The target is 6-carboxytetrahydropterin synthase from Clostridium.

Target sequence: MECSYKFKFYINARHSVNLGGNQSDIHPHTWETVIYIAVKSQNYINFTKMEKMLEAYFHQYERKYLNDLKCFKESIPTMENIGRKIFVDISNVLESNNLILNSIEISENPTRTYIIKK

Starting nanobody, numbered sequentially along the chain: QVQLVESGGGLVQAGGSLRLSCAASGRDVEYHPTGWFRQAPGKEREFVAAINQFLSRTYYADSVKGRFTISRDNAKNTVYLQMNSLKPEDTAVYYCAASEDIASSLKRPEDADYWGQGTQVTVSS

Backbone model:
């Protein structure tokens, strides 16, 4: 039996993306981001500390024009690229704490979700 | 906004020690990568050391490894640079820097979003 903790965060931000070689207008999204962290029977998890760190992580994007962030200067912040950055960043912090990120999900609307699995 | 206030610079003899402090204020500053760069006269600003609390990592320039130690006091939101075995080549203005990218290593000046005003360190022979 495999168990995971599910964490959900929202990013309210704006971006522009390439559409057929042209940059789109600036438009807002509320991205829903879901993080699945593997549970191991012998791991201790300080949930209060972890949740504070994750809240600070997602707050860095809040109400920003993502294209102006240094981390997106060379990578256009499409939903997929935002998801990839989140996956890499969260994987790194969890690995440093001997935890495993199973997957993340990111969506702009209820119909379509981009999923990144380990 | 994030503000960075440096202190602890001064004049010291070669072989001596000095501790620099960088106090940060603002939202979520405890997770912002914070570090030190230095600039000697006529040279470009160079990386010295950085600490990333989010990744639990520290980074050092090769020229200071084993002599300098970066650390953080979370209660005071203050980052320290302990500089031991100082050499005349360490003479420079030391700048505290911070990045809004919580996952940054802060190894390049381009990675920094905030800068302190600098504090002079002079190592005499």
């Amino acid at each position: 039996m495999e168990c995971s903790y599910k964490f959900k965060f929202y990013i309210n931000a704006r971006h522009s993306v390439n559409l057929g070689g042209n940059q789109s207008d600036i438009h807002p999204h509320t991205w829903e981001t879901v993080i699945y962290i593997a549970v191991k029977s012998q791991n201790y998890i300080n949930f209060t500390k972890m949740e504070k760190m994750l809240e600070a992580y997602f707050h860095q994007y809040e109400r920003k024009y993502l294209n102006d962030l240094k981390c997106f200067k060379e990578s256009i912040p499409t939903m997929e690229n935002i998801g990839r950055k989140i996956f890499v960043d969260i994987s790194n912090v969890l690995e440093s704490n001997n935890l495993i990120l199973n997957s993340i999900e990111i969506s702009e609307n209820p119909t379509r979700t981009y999923i990144i699995k380990k | 906004q994030v503000q960075l206030v440096e202190s602890g610079g001064g004049l010291v003899q070669a072989g001596g020690s000095l501790r620099l402090s960088c106090a940060a204020s603002g939202r979520d500053v405890e997770y912002h990568p914070t570090g030190w760069f230095r600039q000697a006269p006529g040279k470009e600003r160079e990386f010295v050391a950085a600490i990333n609390q989010f990744l639990s990592r520290t980074y050092y320039a090769d020229s200071v490894k084993g002599r300098f130690t970066i650390s953080r006091d979370n209660a005071k939101n203050t980052v320290y640079l302990q500089m031991n075995s100082l050499k005349p080549e360490d003479t420079a203005v030391y700048y505290c820097a911070a990045s809004e990218d919580i996952a940054s290593s802060l190894k390049r000046p381009e990675d920094a979003d905030y800068w302190g005003q600098g504090t002079q360190v002079t190592v005499s022979s």

All structures and outcomes here come from computation, and none from experiment.

Judged against the starting design, F54Y is predicted to weaken binding. In the binder's CDR2, F54 rests against M53, Y57 and V93, a hydrophobic patch on the target's helices. Tyrosine adds only a hydroxyl, yet the mutant cannot be placed reliably on the target, so its contacts offer no explanation.

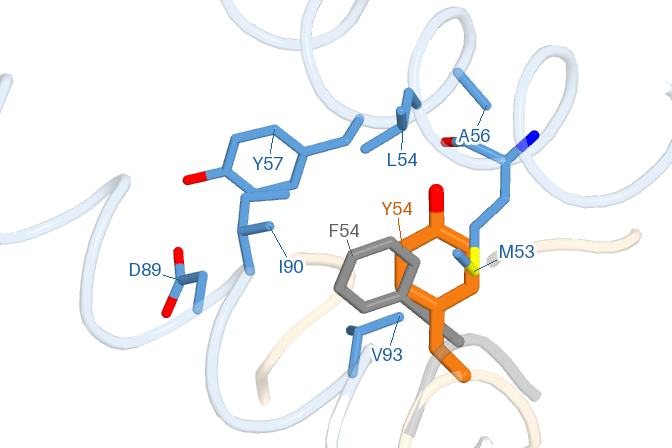
F54Y, with the old side chain in gray, the new one in orange and target residues, including M53, Y57 and V93, in blue. Here and below, any dashes link polar atoms that lie close in one sampled model; a bond that most other predictions lack is treated as absent in the text.

In the F54I mutant, modelled binding is weaker than in the starting design. Isoleucine keeps the contact with target V93 but loses M53 and Y57. Binder I102 also lets go of target Q60, and binder D113 of target K70. The smaller, branched side chain probably covers too little of the patch to seat the binder.

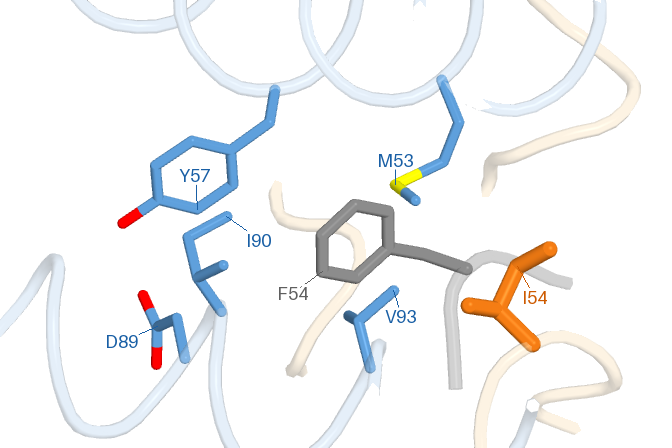
F54I beside target M53, Y57 and V93.

The F54P mutant is expected to bind far more weakly than the starting design. Its position on the target is uncertain. Proline removes the aromatic ring and restricts the CDR2 backbone, and either could account for the loss. F54 stays.

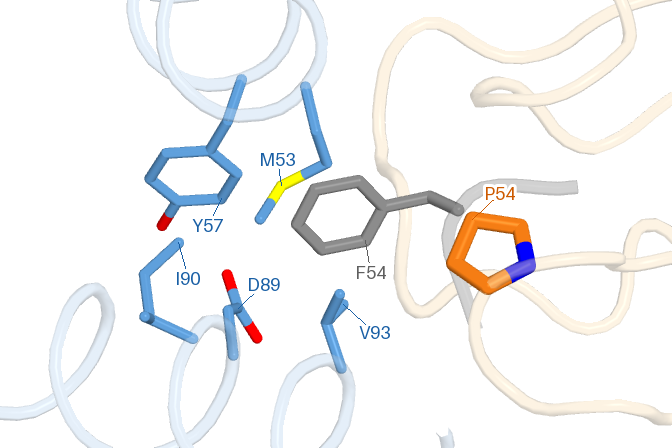
F54P with target M53, Y57, D89, I90 and V93.

Consider D113N, in CDR3. It is predicted to help binding, and this mutant becomes the best design so far. Both aspartate and asparagine lie against target K70, while binder R27 stops packing against target H59 in the mutant. These contacts do not explain the gain, but a negative charge is apparently unnecessary here despite the neighboring lysine.

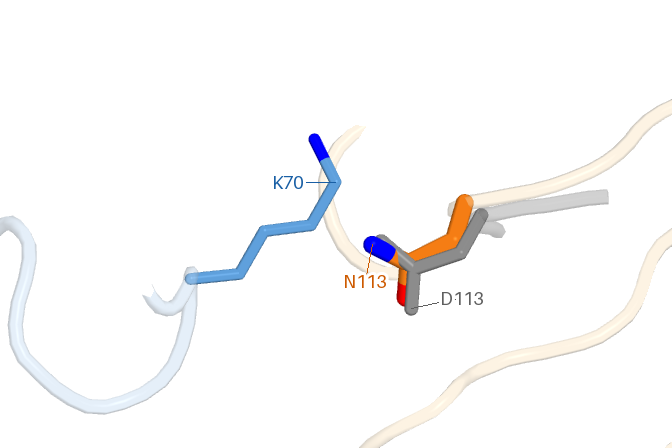
D113N beside target K70.

In terms of predicted binding, S56G is a large step backward from the best design so far. Binder S56, in CDR2, has no persistent contact with the target, yet the mutant yields no dependable model of the complex. Glycine may loosen the loop that presents binder F54 and L55.

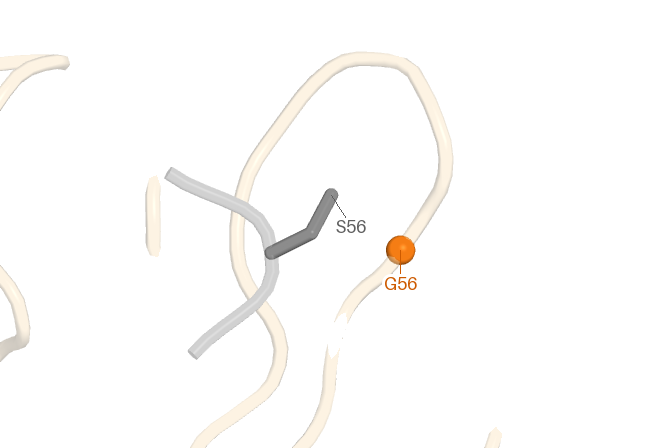
S56G, with no target residue close enough to be drawn.

Compared with the best design so far, R57Y greatly diminishes computed binding. Binder R57, in CDR2, only grazes target N92, E95 and S96. Tyrosine brushes S96 alone, and a new backbone hydrogen bond from binder A112 to target K70 does not compensate. A long, positive side chain probably suits the surroundings of the acidic E95 better than a neutral ring.

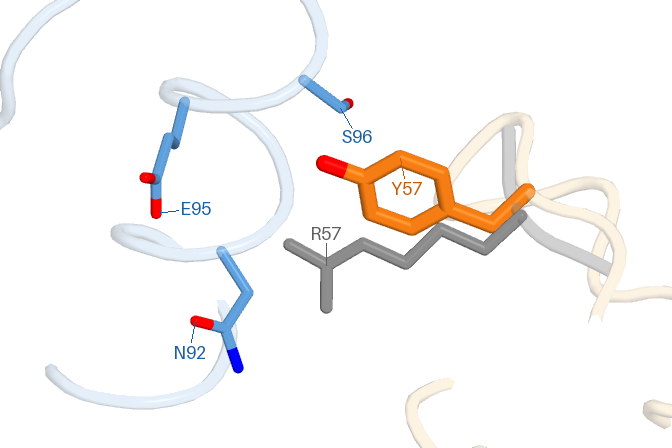
R57Y near target N92, E95 and S96.

In the Y31W mutant, predicted binding is far stronger than in the best design so far, and the mutation is carried forward with D113N. This CDR1 position leans on target A56 both before and after. The new contact is elsewhere: binder R57 now forms a salt bridge with target E95. The larger ring may adjust how the binder sits and so bring the two charges together.

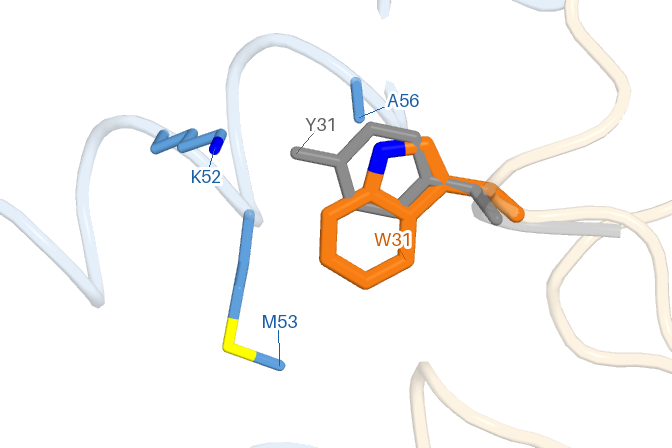
Y31W beside target K52, M53 and A56.

The E100G mutant is expected to bind much more weakly than the best design so far. Glutamate and glycine alike make only glancing contact with target Q60 from this CDR3 position. Binder R27 regains its packing against target H59, but the salt bridge from binder R57 to target E95 disappears. The harm seems indirect, perhaps through a more flexible CDR3.

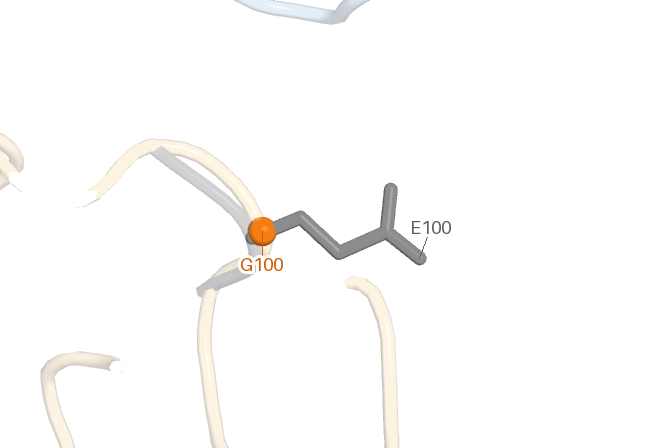
E100G, with no target residue near enough to appear.

Now take F54Y, this time on the design carrying Y31W and D113N. It hurts predicted binding badly. Tyrosine retains phenylalanine's contacts with target M53, Y57 and V93 and even adds a hydrogen bond to the M53 backbone, so the contacts alone do not account for the result. Burying a hydroxyl in this hydrophobic patch may cost more than the bond returns.

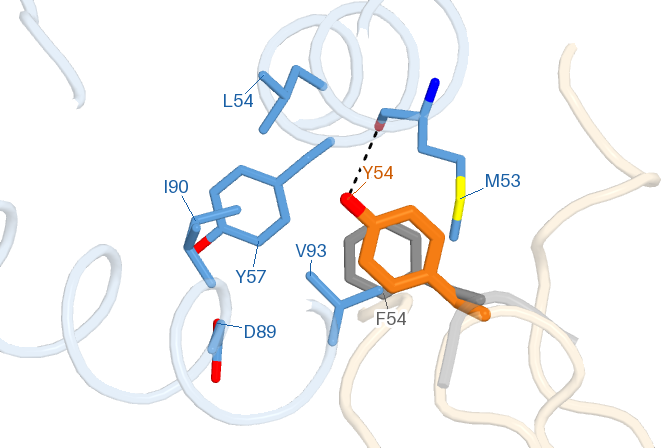
F54Y among target M53, L54, Y57, I90 and V93.

For modelled binding, A112D is a major setback relative to the best design so far. Binder A112, in CDR3, lightly touches target K70. An acid might seem a natural partner for that lysine, but the mutant has no trustworthy placement on the target, leaving the cause unclear.

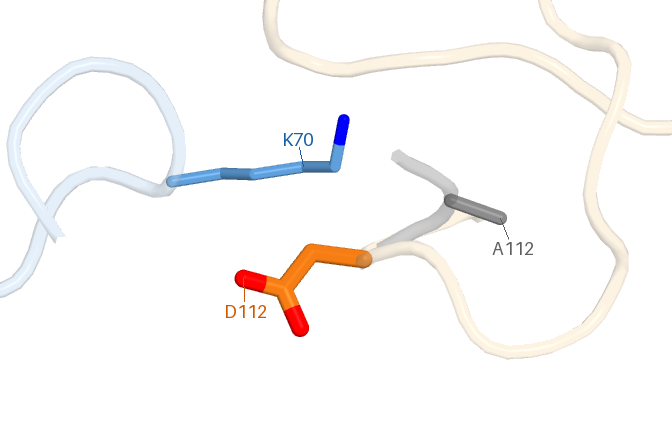
A112D beside target K70.

Judged against the best design so far, E30K makes essentially no difference to predicted binding and is not kept. Neither glutamate nor lysine holds a steady contact with the target from this CDR1 position, which is probably why reversing the charge is tolerated.

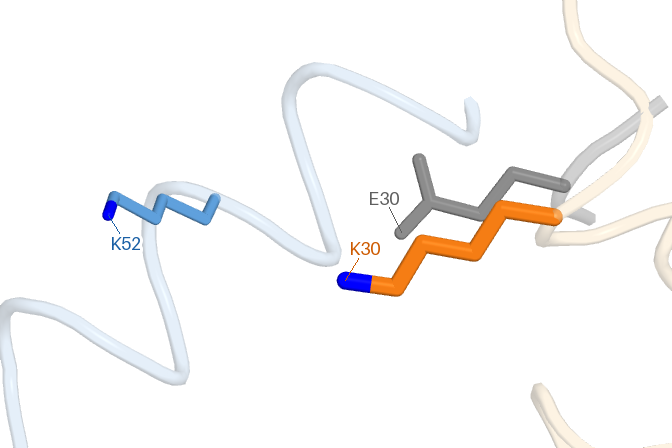
E30K near target K52.

In the D111E mutant, computed binding is about as strong as in the best design so far, and binder D111 stays. Either acid at this CDR3 position only skims target K70. The mutation preserves the charge, and its extra length finds no new partner.

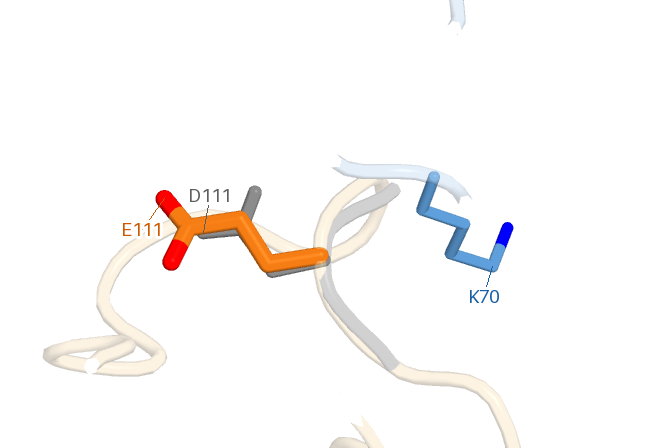
D111E near target K70.

The W31F mutant is predicted to show far weaker binding than the best design so far. Where tryptophan rests on target A56, phenylalanine also meets K52 and M53, and binder R27 gains packing and a hydrogen bond with target H59. However, binder R57 loses its salt bridge to target E95, and binder I102 comes off target Y57. The smaller ring may draw CDR1 closer at the expense of more valuable contacts in the other loops.

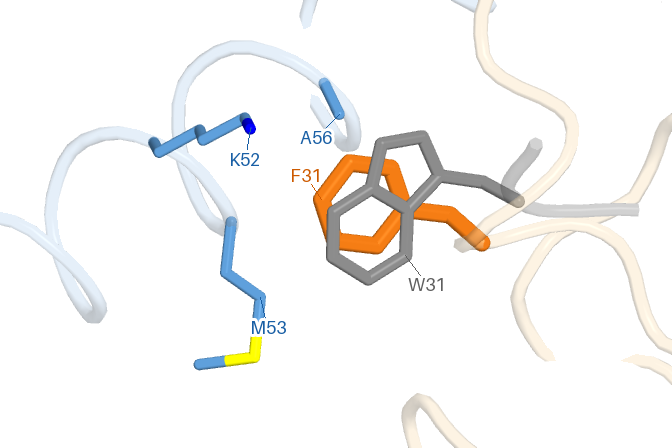
W31F with target K52, M53 and A56.

Turn to L55R, in CDR2. It lowers predicted binding relative to the best design so far. Leucine packs against target N92 and V93 and makes a backbone hydrogen bond with S96, whereas arginine keeps only N92. The salt bridge between binder R57 and target E95 is lost too. A compact hydrophobic side chain seems to fit beside V93 better than a long, charged one.

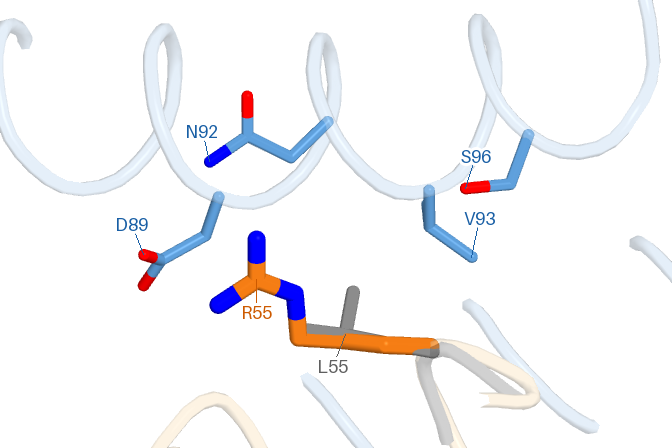
L55R beside target D89, N92, V93 and S96.

In terms of predicted binding, F54W is an improvement over the best design so far, and it joins Y31W and D113N. Tryptophan keeps the contacts with target M53, Y57 and V93, extends to D89 and I90, and hydrogen-bonds to the M53 backbone. Binder I102 also picks up target A56. Since tyrosine bonds to that backbone too and fares poorly, the gain more likely reflects the broader packing of the indole ring than the hydrogen bond alone.

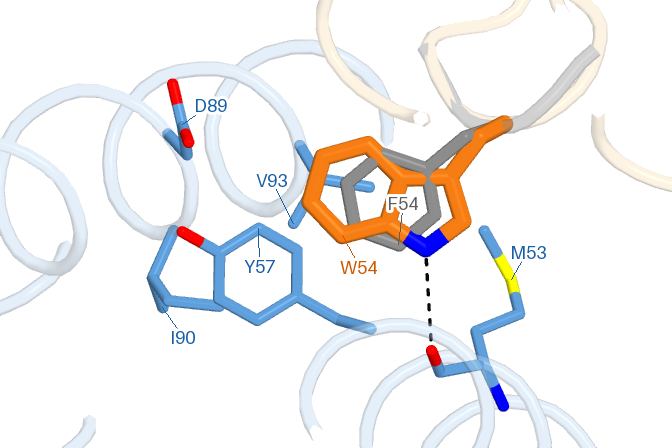
F54W among target M53, Y57, D89, I90 and V93.

Set against the best design so far, D101S sharply reduces predicted binding and is dropped. Binder D101, in CDR3, forms a salt bridge with target K85 while lying near the like charge of target D89. Serine removes both interactions and makes only faint contact with target Q60 and C71. The salt bridge appears to be worth much more than relief from the repulsion.

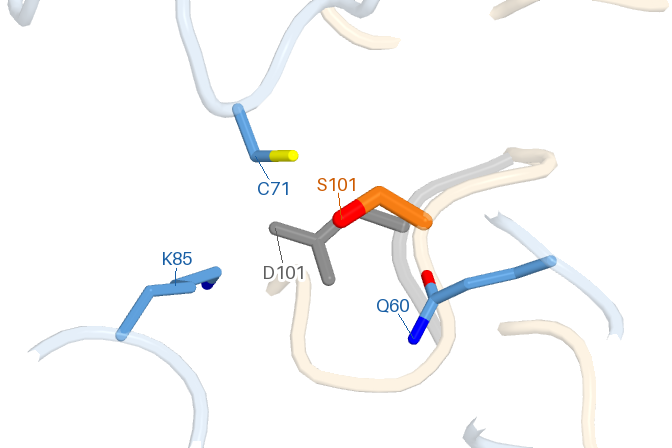
D101S near target Q60, C71 and K85.

The best design overall carries Y31W, F54W and D113N. It is predicted to bind far better than the starting nanobody, and its interface is modelled with confidence.

Final sequence: QVQLVESGGGLVQAGGSLRLSCAASGRDVEWHPTGWFRQAPGKEREFVAAINQWLSRTYYADSVKGRFTISRDNAKNTVYLQMNSLKPEDTAVYYCAASEDIASSLKRPEDANYWGQGTQVTVSS

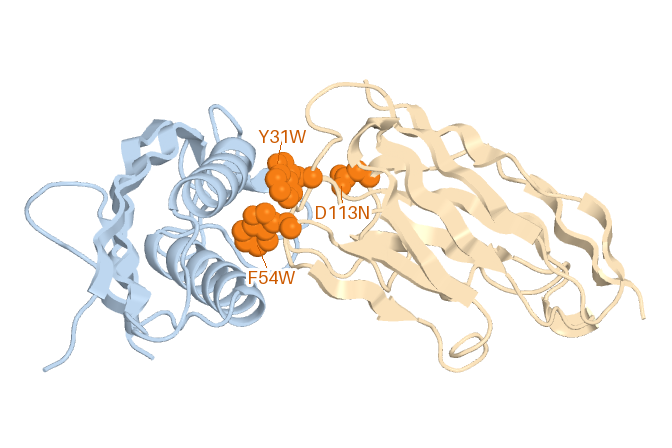
The final complex, with the target in pale blue, the binder in pale orange and the side chains that differ from the start as orange spheres.

The predictions favor a binder that covers the hydrophobic face of the target's helices with large rings. At binder position 54, tryptophan spans target M53, Y57, D89, I90 and V93 and outperforms phenylalanine, while tyrosine, isoleucine and proline all fall short of phenylalanine. At binder position 31, tryptophan lies on target M53 and A56 in the final complex and does far better than either smaller aromatic. Binder L55 extends the packing to target N92 and V93. Binder I102, on target A56, Y57 and Q60, and binder A103, on target D89, fill out the interface, though neither is tested by mutation.

Around this core, the models favor two salt bridges: binder D101 with target K85, and binder R57 with target E95. Near target K70, where binder E110 makes a backbone hydrogen bond, they prefer neutral N113 and A112 to aspartate at either binder position, so a nearby lysine is not reason enough to add an acid. The binder tolerates E30K and D111E without gain. The predictions argue against arginine at binder position 55, against removing the charge at 57 or 101, and against glycine at 56 or 100, where residues that make little or no contact may still hold the binding loops in shape.